The starting design was a nanobody, a single-domain antibody fragment of 116 residues, modelled against an SRPBCC family protein from Alphaproteobacteria; the target sequence may be one domain of a longer protein. Both the complexes and the effects of each edit on binding were computed from modelled interfaces, and nothing here was measured.

Target sequence: MTTIQKTVRINADIDSVWAKISDTAGISNLIGFLASSVQNGDTRTCTLDQGGELVEKIISVDPKLKRVMYSITKSPLNMEFHAASMQVNETENGSELVWTVDLLPPESVEHMEPMLAGACADMETTLAS
Starting nanobody: EVQLVESGGGLVQAGGSLRLFCAASGFDVSKARVAWLRQAPGKRREWVALIFRSGRTLYADSVKDRFTISRDNAKNTVSLQMNSLKPEDTAIYFCARPEGYYILLWGQGTQVTVSS

Predicted structure:
């Protein structure tokens, strides 16, 4: 059983951060290893910078909670289960993103975690701009 | 054929230093992300350091300020300088090429043992 959770501190107000997170079609503007993202309805297709493709289902975009939930439904990493949430919170000095990923099988963690860490490092800057 | 070969492992006393090397063939390290991972006995393989195409580096909290990842484009190698080593750093260290959300390739690993 595996849950990966990352917290990103962002020097920007919550409304500006939420505007970027809630624009689900624009995710490739936030994360450097995504070469492109295209969304049609609730299906988001991302092209990876070194080749390959992610197909994701946007499950919810909740402006009251300031939370997006999605799942990877097709990827080069053949997972049995994937669900993820991006929760935006206000902090004393700005905002934070809490990114939680649940996945199976447990062996997927060693592949996913370094990519999430890289995405979080990108978002520290791109969510603040 | 794409390959990664790790070297430079060995036995070192706590507080010491060691430098690991990853020789890449079949691809250009300057055009790929390269990661170091490690696996301690009885534990899950964990990410340690990452170098991006741009040269930007990122480290796991457990090794931050002690380890430095770098690359030599002329030799097509990536290295990991490990300083202030602790017994908890004892592991097999793997060089890997991540691609998106997965790792396409890694080597057979090199053993690092830190004695107290």
């Amino acid at each position: 059983m595996t849950t990966i959770q990352k917290t990103v501190r962002i020097n920007a107000d919550i409304d500006s951060v939420w505007a970027k997170i809630s624009d689900t079609a624009g995710i490739s503007n936030l994360i450097g290893f995504l070469a492109s993202s295209v969304q049609n309805g609730d299906t988001r297709t991302c092209t990876l910078d070194q080749g390959g493709e992610l197909v994701e289902k946007i499950i919810s975009v909740d402006p009251k909670l300031k939370r997006v939930m999605y799942s990877i439904t097709k990827s080069p990493l053949n997972m049995e289960f994937h669900a993820a949430s991006m929760q935006v919170n206000e902090t004393e000095n700005g905002s934070e993103l809490v990114w939680t990923v649940d996945l199976l099988p447990p062996e997927s963690v060693e592949h996913m975690e370094p990519m999430l860490a890289g995405a979080c490092a990108d978002m520290e800057t791109t969510l603040a701009s | 054929e794409v390959q990664l070969v790790e070297s430079g492992g060995g036995l070192v006393q706590a507080g010491g230093s060691l430098r690991l090397f990853c020789a890449a063939s079949g691809f250009d390290v300057s055009k790929a992300r390269v990661a170091w991972l490690r696996q301690a006995p009885g534990k899950r393989r964990e990410w340690v350091a990452l170098i991006f195409r741009s040269g930007r580096t990122l480290y796991a909290d457990s090794v931050k300020d002690r380890f430095t990842i770098s690359r030599d484009n002329a030799k097509n190698t990536v290295s990991l300088q490990m300083n202030s080593l602790k017994p908890e750093d004892t592991a097999i260290y793997f060089c890997a090429r991540p691609e998106g959300y997965y790792i396409l390739l890694w080597g057979q690993g090199t053993q690092v043992t830190v004695s107290s």

Numbering runs sequentially along each chain, so it does not follow an antibody numbering scheme.

The nanobody sat mainly on target helix residues 106 to 125, with CDR3 reaching into a greasy patch formed by the target's Phe33, Leu54, Pro76, Leu77, Met112 and Met115. Binder Tyr101 and Tyr102 filled that patch. In CDR2, Phe52 lay against target Gly118, Leu58 against Ala117 and Ala121, and Arg56 paired with the acidic Asp122. Binder Arg33, in CDR1, formed a salt bridge with target Asp49, while Arg45 did the same with Glu110 from the framework. Framework Trp47 and Trp106 covered more of the helix. This design was the first baseline.

## Gly100Gln

This edit put a long polar side chain in the middle of CDR3, and predicted binding was weaker. The baseline stayed as it was. Gly100 had only grazed target Leu48. The model of the variant was too uncertain to show what Gln100 touched, so its contacts cannot explain the result. One possible reason is that there was little room for a larger residue here.

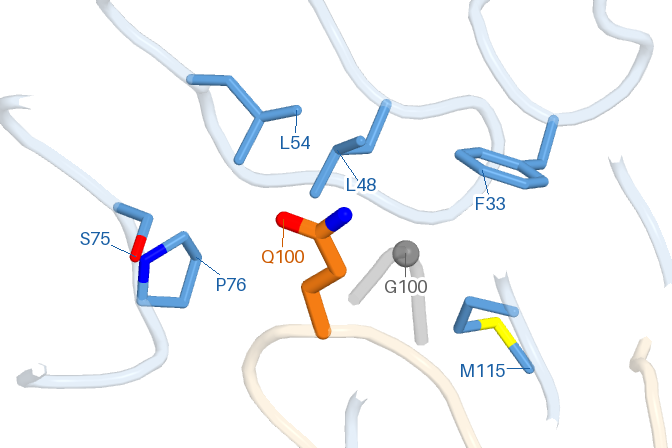
Gly100Gln laid onto the earlier design's pose, with the old side chain in gray, the new one in orange and target residues Phe33, Leu48, Leu54, Ser75, Pro76 and Met115 in blue. Dashes in these pictures mark polar contacts in a single prediction; the text follows the consensus of the predictions, so the two can differ.

## Arg53His

In CDR2, Arg53 became histidine, and predicted binding was about the same. The edit was not carried forward. The arginine side chain had hydrogen-bonded to the backbone of target Asp49 and rested on Gln50, whereas His53 kept no lasting contact with the target. This suggests that the arginine's contacts added little in this baseline.

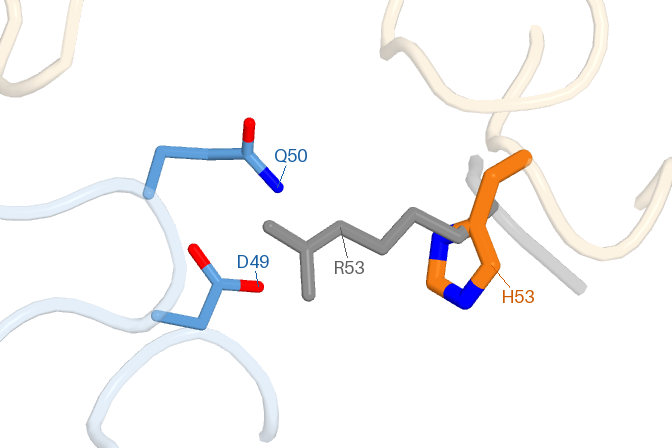
Arg53His beside target residues Asp49 and Gln50.

## Phe52Leu

This edit exchanged an aromatic CDR2 residue for a smaller aliphatic one. It was expected to help by a large margin, and the variant became the new baseline. Phe52 had lain against target Gly118; Leu52 made only light contact with Gly118 and Ala121. The gains appeared elsewhere: binder Arg56 moved its salt bridge from Asp122 to Glu124, and the side chain of binder Glu99 hydrogen-bonded to the backbone of target Gln50. The smaller side chain may have let its neighbours settle better, though the contacts do not prove it.

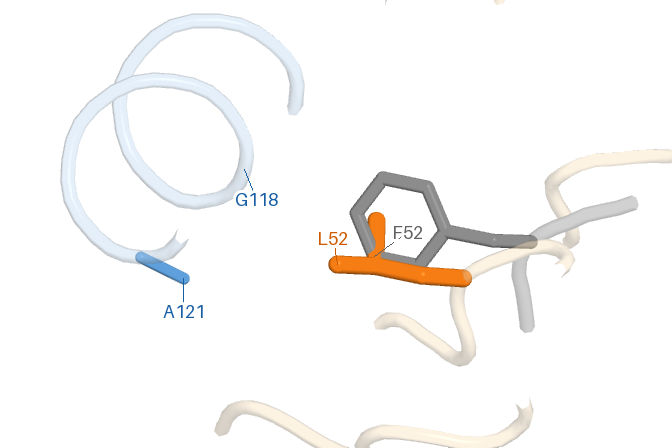
Phe52Leu beside target residues Gly118 and Ala121.

## Leu50Tyr

Leu50, at the start of CDR2, was replaced by tyrosine. Predicted binding was far weaker, and the baseline was kept. The leucine had touched target Pro114 and Gly118 lightly, and Tyr50 pressed on both more firmly. Even so, binder Arg33 lost its contact with Met115. The likely problem was bulk: a large ring gained local contact at the expense of the surrounding fit.

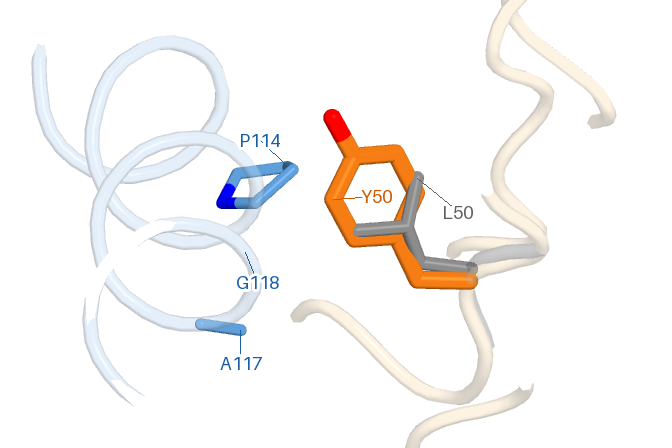
Leu50Tyr beside target residues Pro114, Ala117 and Gly118.

## Arg33Tyr/Leu58Val/Tyr101Ile

Three edits were made together, in CDR1, CDR2 and CDR3. Predicted binding was stronger, and all three were carried forward.

Tyr33 gave up the arginine's salt bridge with target Asp49, but stayed against Phe33 and Met115 and added a side-chain hydrogen bond to the backbone of target Phe33. Val58 kept Ala117 and dropped Ala121. Ile101 held Leu54 and Met112 but no longer reached Phe33, Ile72 or Leu77. Binder Arg53 also gained a hydrogen bond to the backbone of Gly32. An aromatic residue at 33 and aliphatic ones at 58 and 101 plausibly suit these largely nonpolar surroundings, but the edits were not separated, so none can claim the gain.

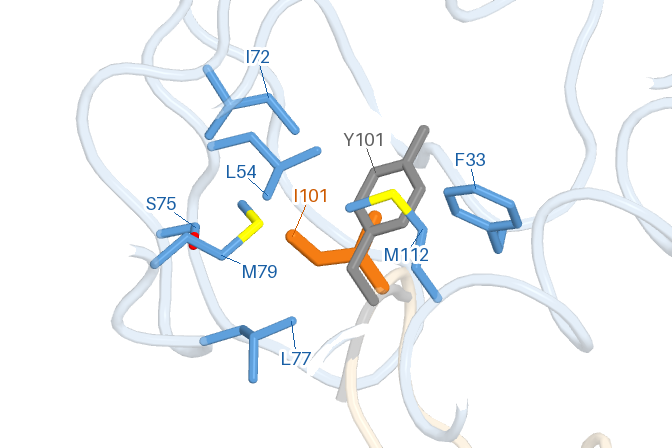
The Tyr101Ile edit beside target residues Phe33, Leu54, Ile72, Ser75, Leu77, Met79 and Met112.

## Tyr102Arg

This CDR3 edit replaced an aromatic ring with a charged chain, and it was expected to hurt. The baseline did not change. Tyr102 had covered target Pro76 and Leu77, while Arg102 only brushed Pro76. The binder also settled differently on the target: Leu50 gained contact with Pro114 and Ala117, and the Tyr33 side chain hydrogen-bonded to the backbone of Pro114, but Leu37 lost Glu110 and Ile101 lost Leu54. A positive charge is probably a poor match for a nonpolar spot.

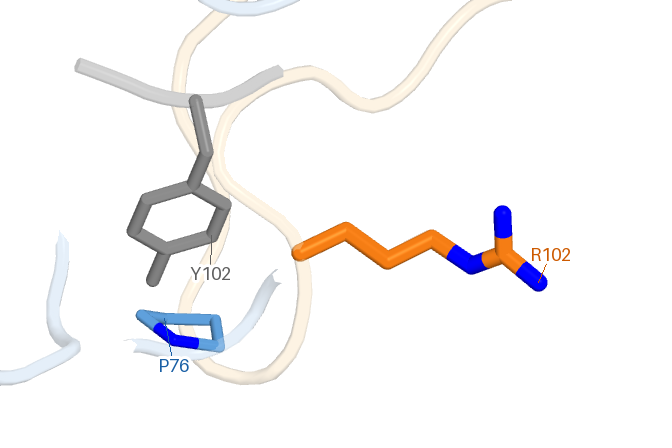
Tyr102Arg beside target residue Pro76, with the old binder laid onto the new pose.

## Tyr102Ile

The same CDR3 position was changed to isoleucine. Here predicted binding was stronger, and the variant became the baseline. Ile102 covered the same two target residues as the tyrosine, Pro76 and Leu77. With the contacts unchanged, they do not explain the gain; a compact, fully nonpolar side chain may simply suit this greasy spot better.

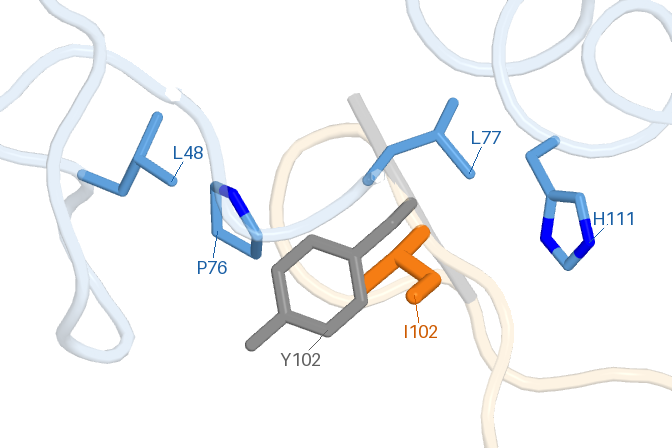
Tyr102Ile beside target residues Leu48, Pro76, Leu77 and His111.

## Ile101Trp

Next door in CDR3, Ile101 was changed to tryptophan, and predicted binding was weaker. The baseline was retained. Ile101 had touched target Phe33, Leu54, Leu77 and Met112. Trp101 lost Leu77 but added Ile72 and Met115, so it made no less contact itself. The losses lay around it: binder Leu37 and Trp106 both came away from Glu110, and Leu52 from Gly118. The large ring system probably disturbed how the rest of the binder sat.

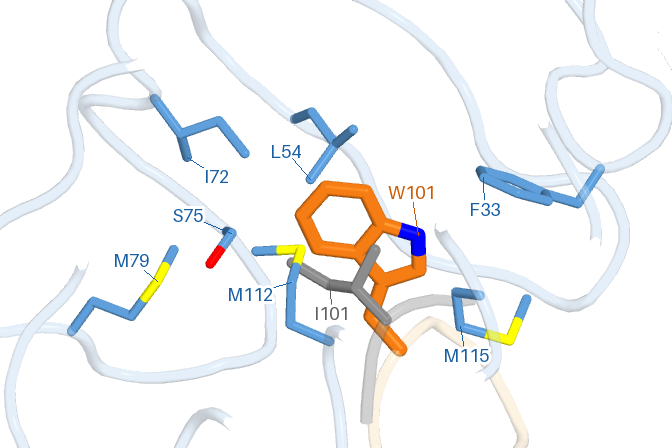
Ile101Trp beside target residues Phe33, Leu54, Ile72, Ser75, Met79, Met112 and Met115.

## Leu50Val

Leu50 was shortened to valine, which was expected to hurt badly, and the edit was dropped. Val50 still rested on target Pro114, as the leucine had. Tyr33 gained side-chain hydrogen bonds to the backbones of Pro114 and Met115, and Arg53 came to rest on Asp49. Against that, Val58 lost Ala117, and Ile101 lost Leu77 and Met112. The shorter side chain may have filled the space less well, letting nearby nonpolar contacts loosen.

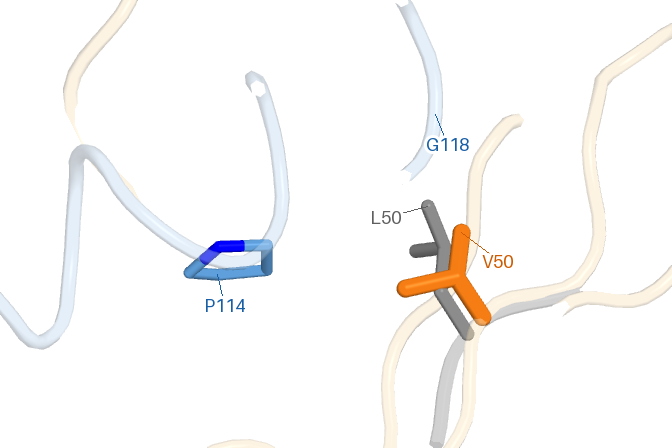
Leu50Val beside target residues Pro114 and Gly118.

## Val58Ala

This CDR2 edit trimmed valine to alanine, and predicted binding hardly moved. The baseline kept its valine. Both side chains lay against target Ala117, and the only recorded loss was Arg56's packing contact with Ala121. The small size difference seems to matter little here.

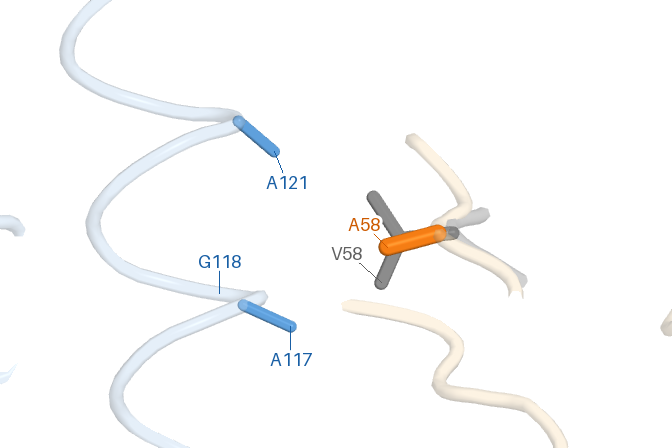
Val58Ala beside target residues Ala117, Gly118 and Ala121.

## Tyr33Trp

In CDR1, Tyr33 was enlarged to tryptophan, and the variant was predicted to bind more weakly. The baseline stood. Trp33 kept the tyrosine's contacts with target Phe33 and Met115 and added Gly118. Meanwhile, binder Leu52 lost Gly118 and Ile101 lost Phe33. The bigger ring appears to have taken space its neighbours were using.

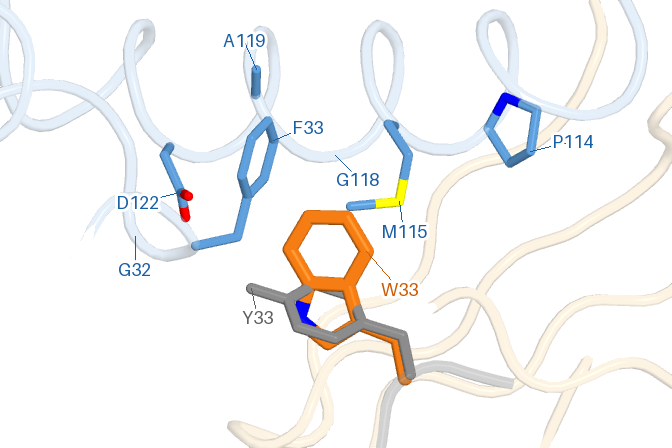
Tyr33Trp beside target residues Gly32, Phe33, Pro114, Met115, Gly118, Ala119 and Asp122.

## Ala32Ser/Arg53Lys/Ile101Val

One edit in each CDR was combined, and predicted binding was far weaker. None was carried forward.

Ser32 brushed target Gln50, where Ala32 had made no lasting contact. Lys53 kept the salt bridge with Asp49 and added a side-chain hydrogen bond to the backbone of Gly32. Val101 kept Leu54 and Met112 but lost Phe33 and Leu77. Tyr33 made new contacts with Gly32, Gly118 and Asp122, while Leu37, Leu52 and Val58 lost theirs with Glu110, Gly118 and Ala117. The shorter Val101 may have contributed, but the edits cannot be told apart.

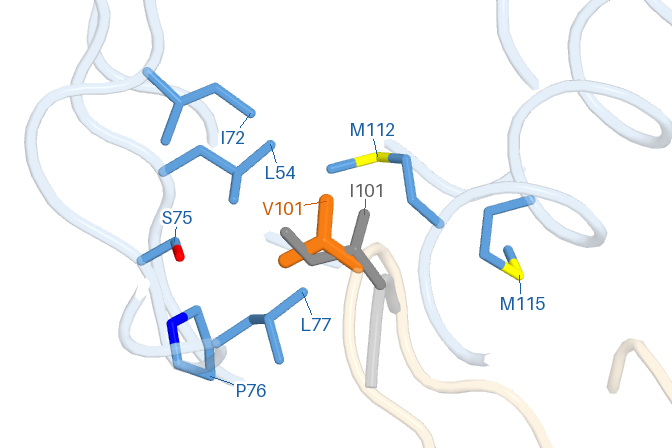
The Ile101Val edit beside target residues Leu54, Ile72, Ser75, Pro76, Leu77, Met112 and Met115.

## Tyr33Phe

This edit removed only the hydroxyl of Tyr33, yet it was expected to hurt. The tyrosine remained in the baseline. Phe33 of the binder kept target Met115 but lost target Phe33, and the whole binder shifted. Leu37, Val58 and Ile101 lost contacts with Glu110, Ala117 and Leu77, while Arg44, Leu50 and Arg97 gained some with Val109, Ala117 and Gln50. The hydroxyl seems to matter, but the baseline showed no hydrogen bond from it to the target, so its role is unclear.

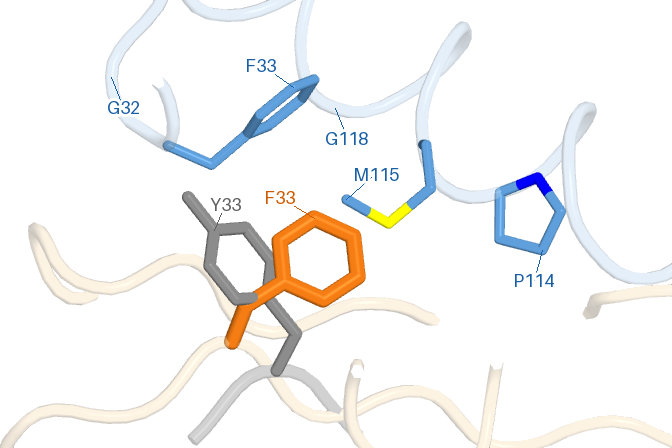
Tyr33Phe beside target residues Gly32, Phe33, Pro114, Met115 and Gly118.

## Gly100Tyr

Gly100 in CDR3 was replaced by tyrosine, and predicted binding was far weaker. The glycine stayed. It had only skimmed target Leu48 and Met115, whereas Tyr100 lay against Gln50. Binder Tyr33 then left Met115 for Gly32, Gly118 and a hydrogen bond to Asp122, while Leu37 lost Glu110 and Trp47 lost Glu113. The added bulk probably forced the surrounding contacts to rearrange.

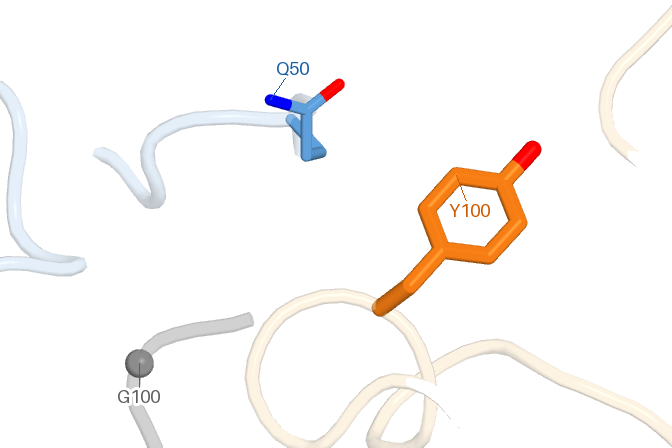
Gly100Tyr beside target residue Gln50, with the old binder laid onto the new pose.

## Glu99Leu

At the neighbouring CDR3 position, Glu99 became leucine. This was expected to hurt badly, and the edit was not kept. Glu99 had touched target Gln50 lightly; Leu99 made no lasting contact. Ile101 and Ile102 picked up Leu48 and Met112, and Tyr33 hydrogen-bonded to Asp122. In exchange, Tyr33 lost Met115, Arg44 lost Pro106 and Val58 lost Ala117. A nonpolar side chain is probably a poor partner for polar Gln50.

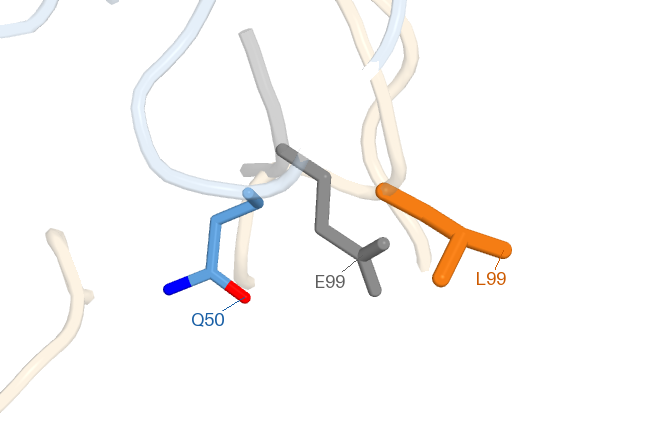
Glu99Leu beside target residue Gln50.

## The final design

The best design was the baseline set by Tyr102Ile. It differed from the start by Arg33Tyr, Phe52Leu, Leu58Val, Tyr101Ile and Tyr102Ile, and its predicted binding was far stronger.

Final nanobody: EVQLVESGGGLVQAGGSLRLFCAASGFDVSKAYVAWLRQAPGKRREWVALILRSGRTVYADSVKDRFTISRDNAKNTVSLQMNSLKPEDTAIYFCARPEGIIILLWGQGTQVTVSS

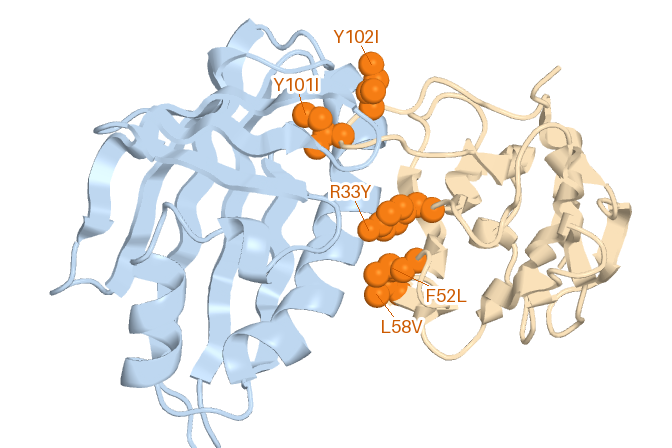
The whole final complex, with the target in pale blue, the binder in pale orange and the side chains that differ from the start as orange spheres.

## What this target wants from a binder

The predictions favor compact, nonpolar CDR3 side chains against the target's greasy patch. At 102, isoleucine did better than tyrosine, and arginine did worse. At 101, isoleucine was preferred to tryptophan; its comparisons with tyrosine and valine came only in combined edits.

CDR2 calls for a close fit against the helix. Leucine was favored at 50 over both tyrosine and valine, and at 52 over phenylalanine. Position 58 tolerated valine or alanine equally.

At 33, tyrosine was favored over tryptophan and phenylalanine, while its advantage over arginine was seen only alongside other edits. Glycine is best left at 100, since both larger residues hurt, and glutamate at 99 was much preferred to leucine.

Around the edges, the target offers acidic partners. In the final model, binder Arg44, Arg45, Arg53 and Arg56 paired with Glu107, Glu110, Asp49 and Glu124. Only Arg53 was edited: histidine there made little difference in the starting design, and lysine was tried only in combination.

The main things to avoid are bulk at 50, 100 and 101, and charge at 102. More contact at the edited residue was not a reliable sign of a better design, because several larger side chains gained contacts while their neighbours lost them.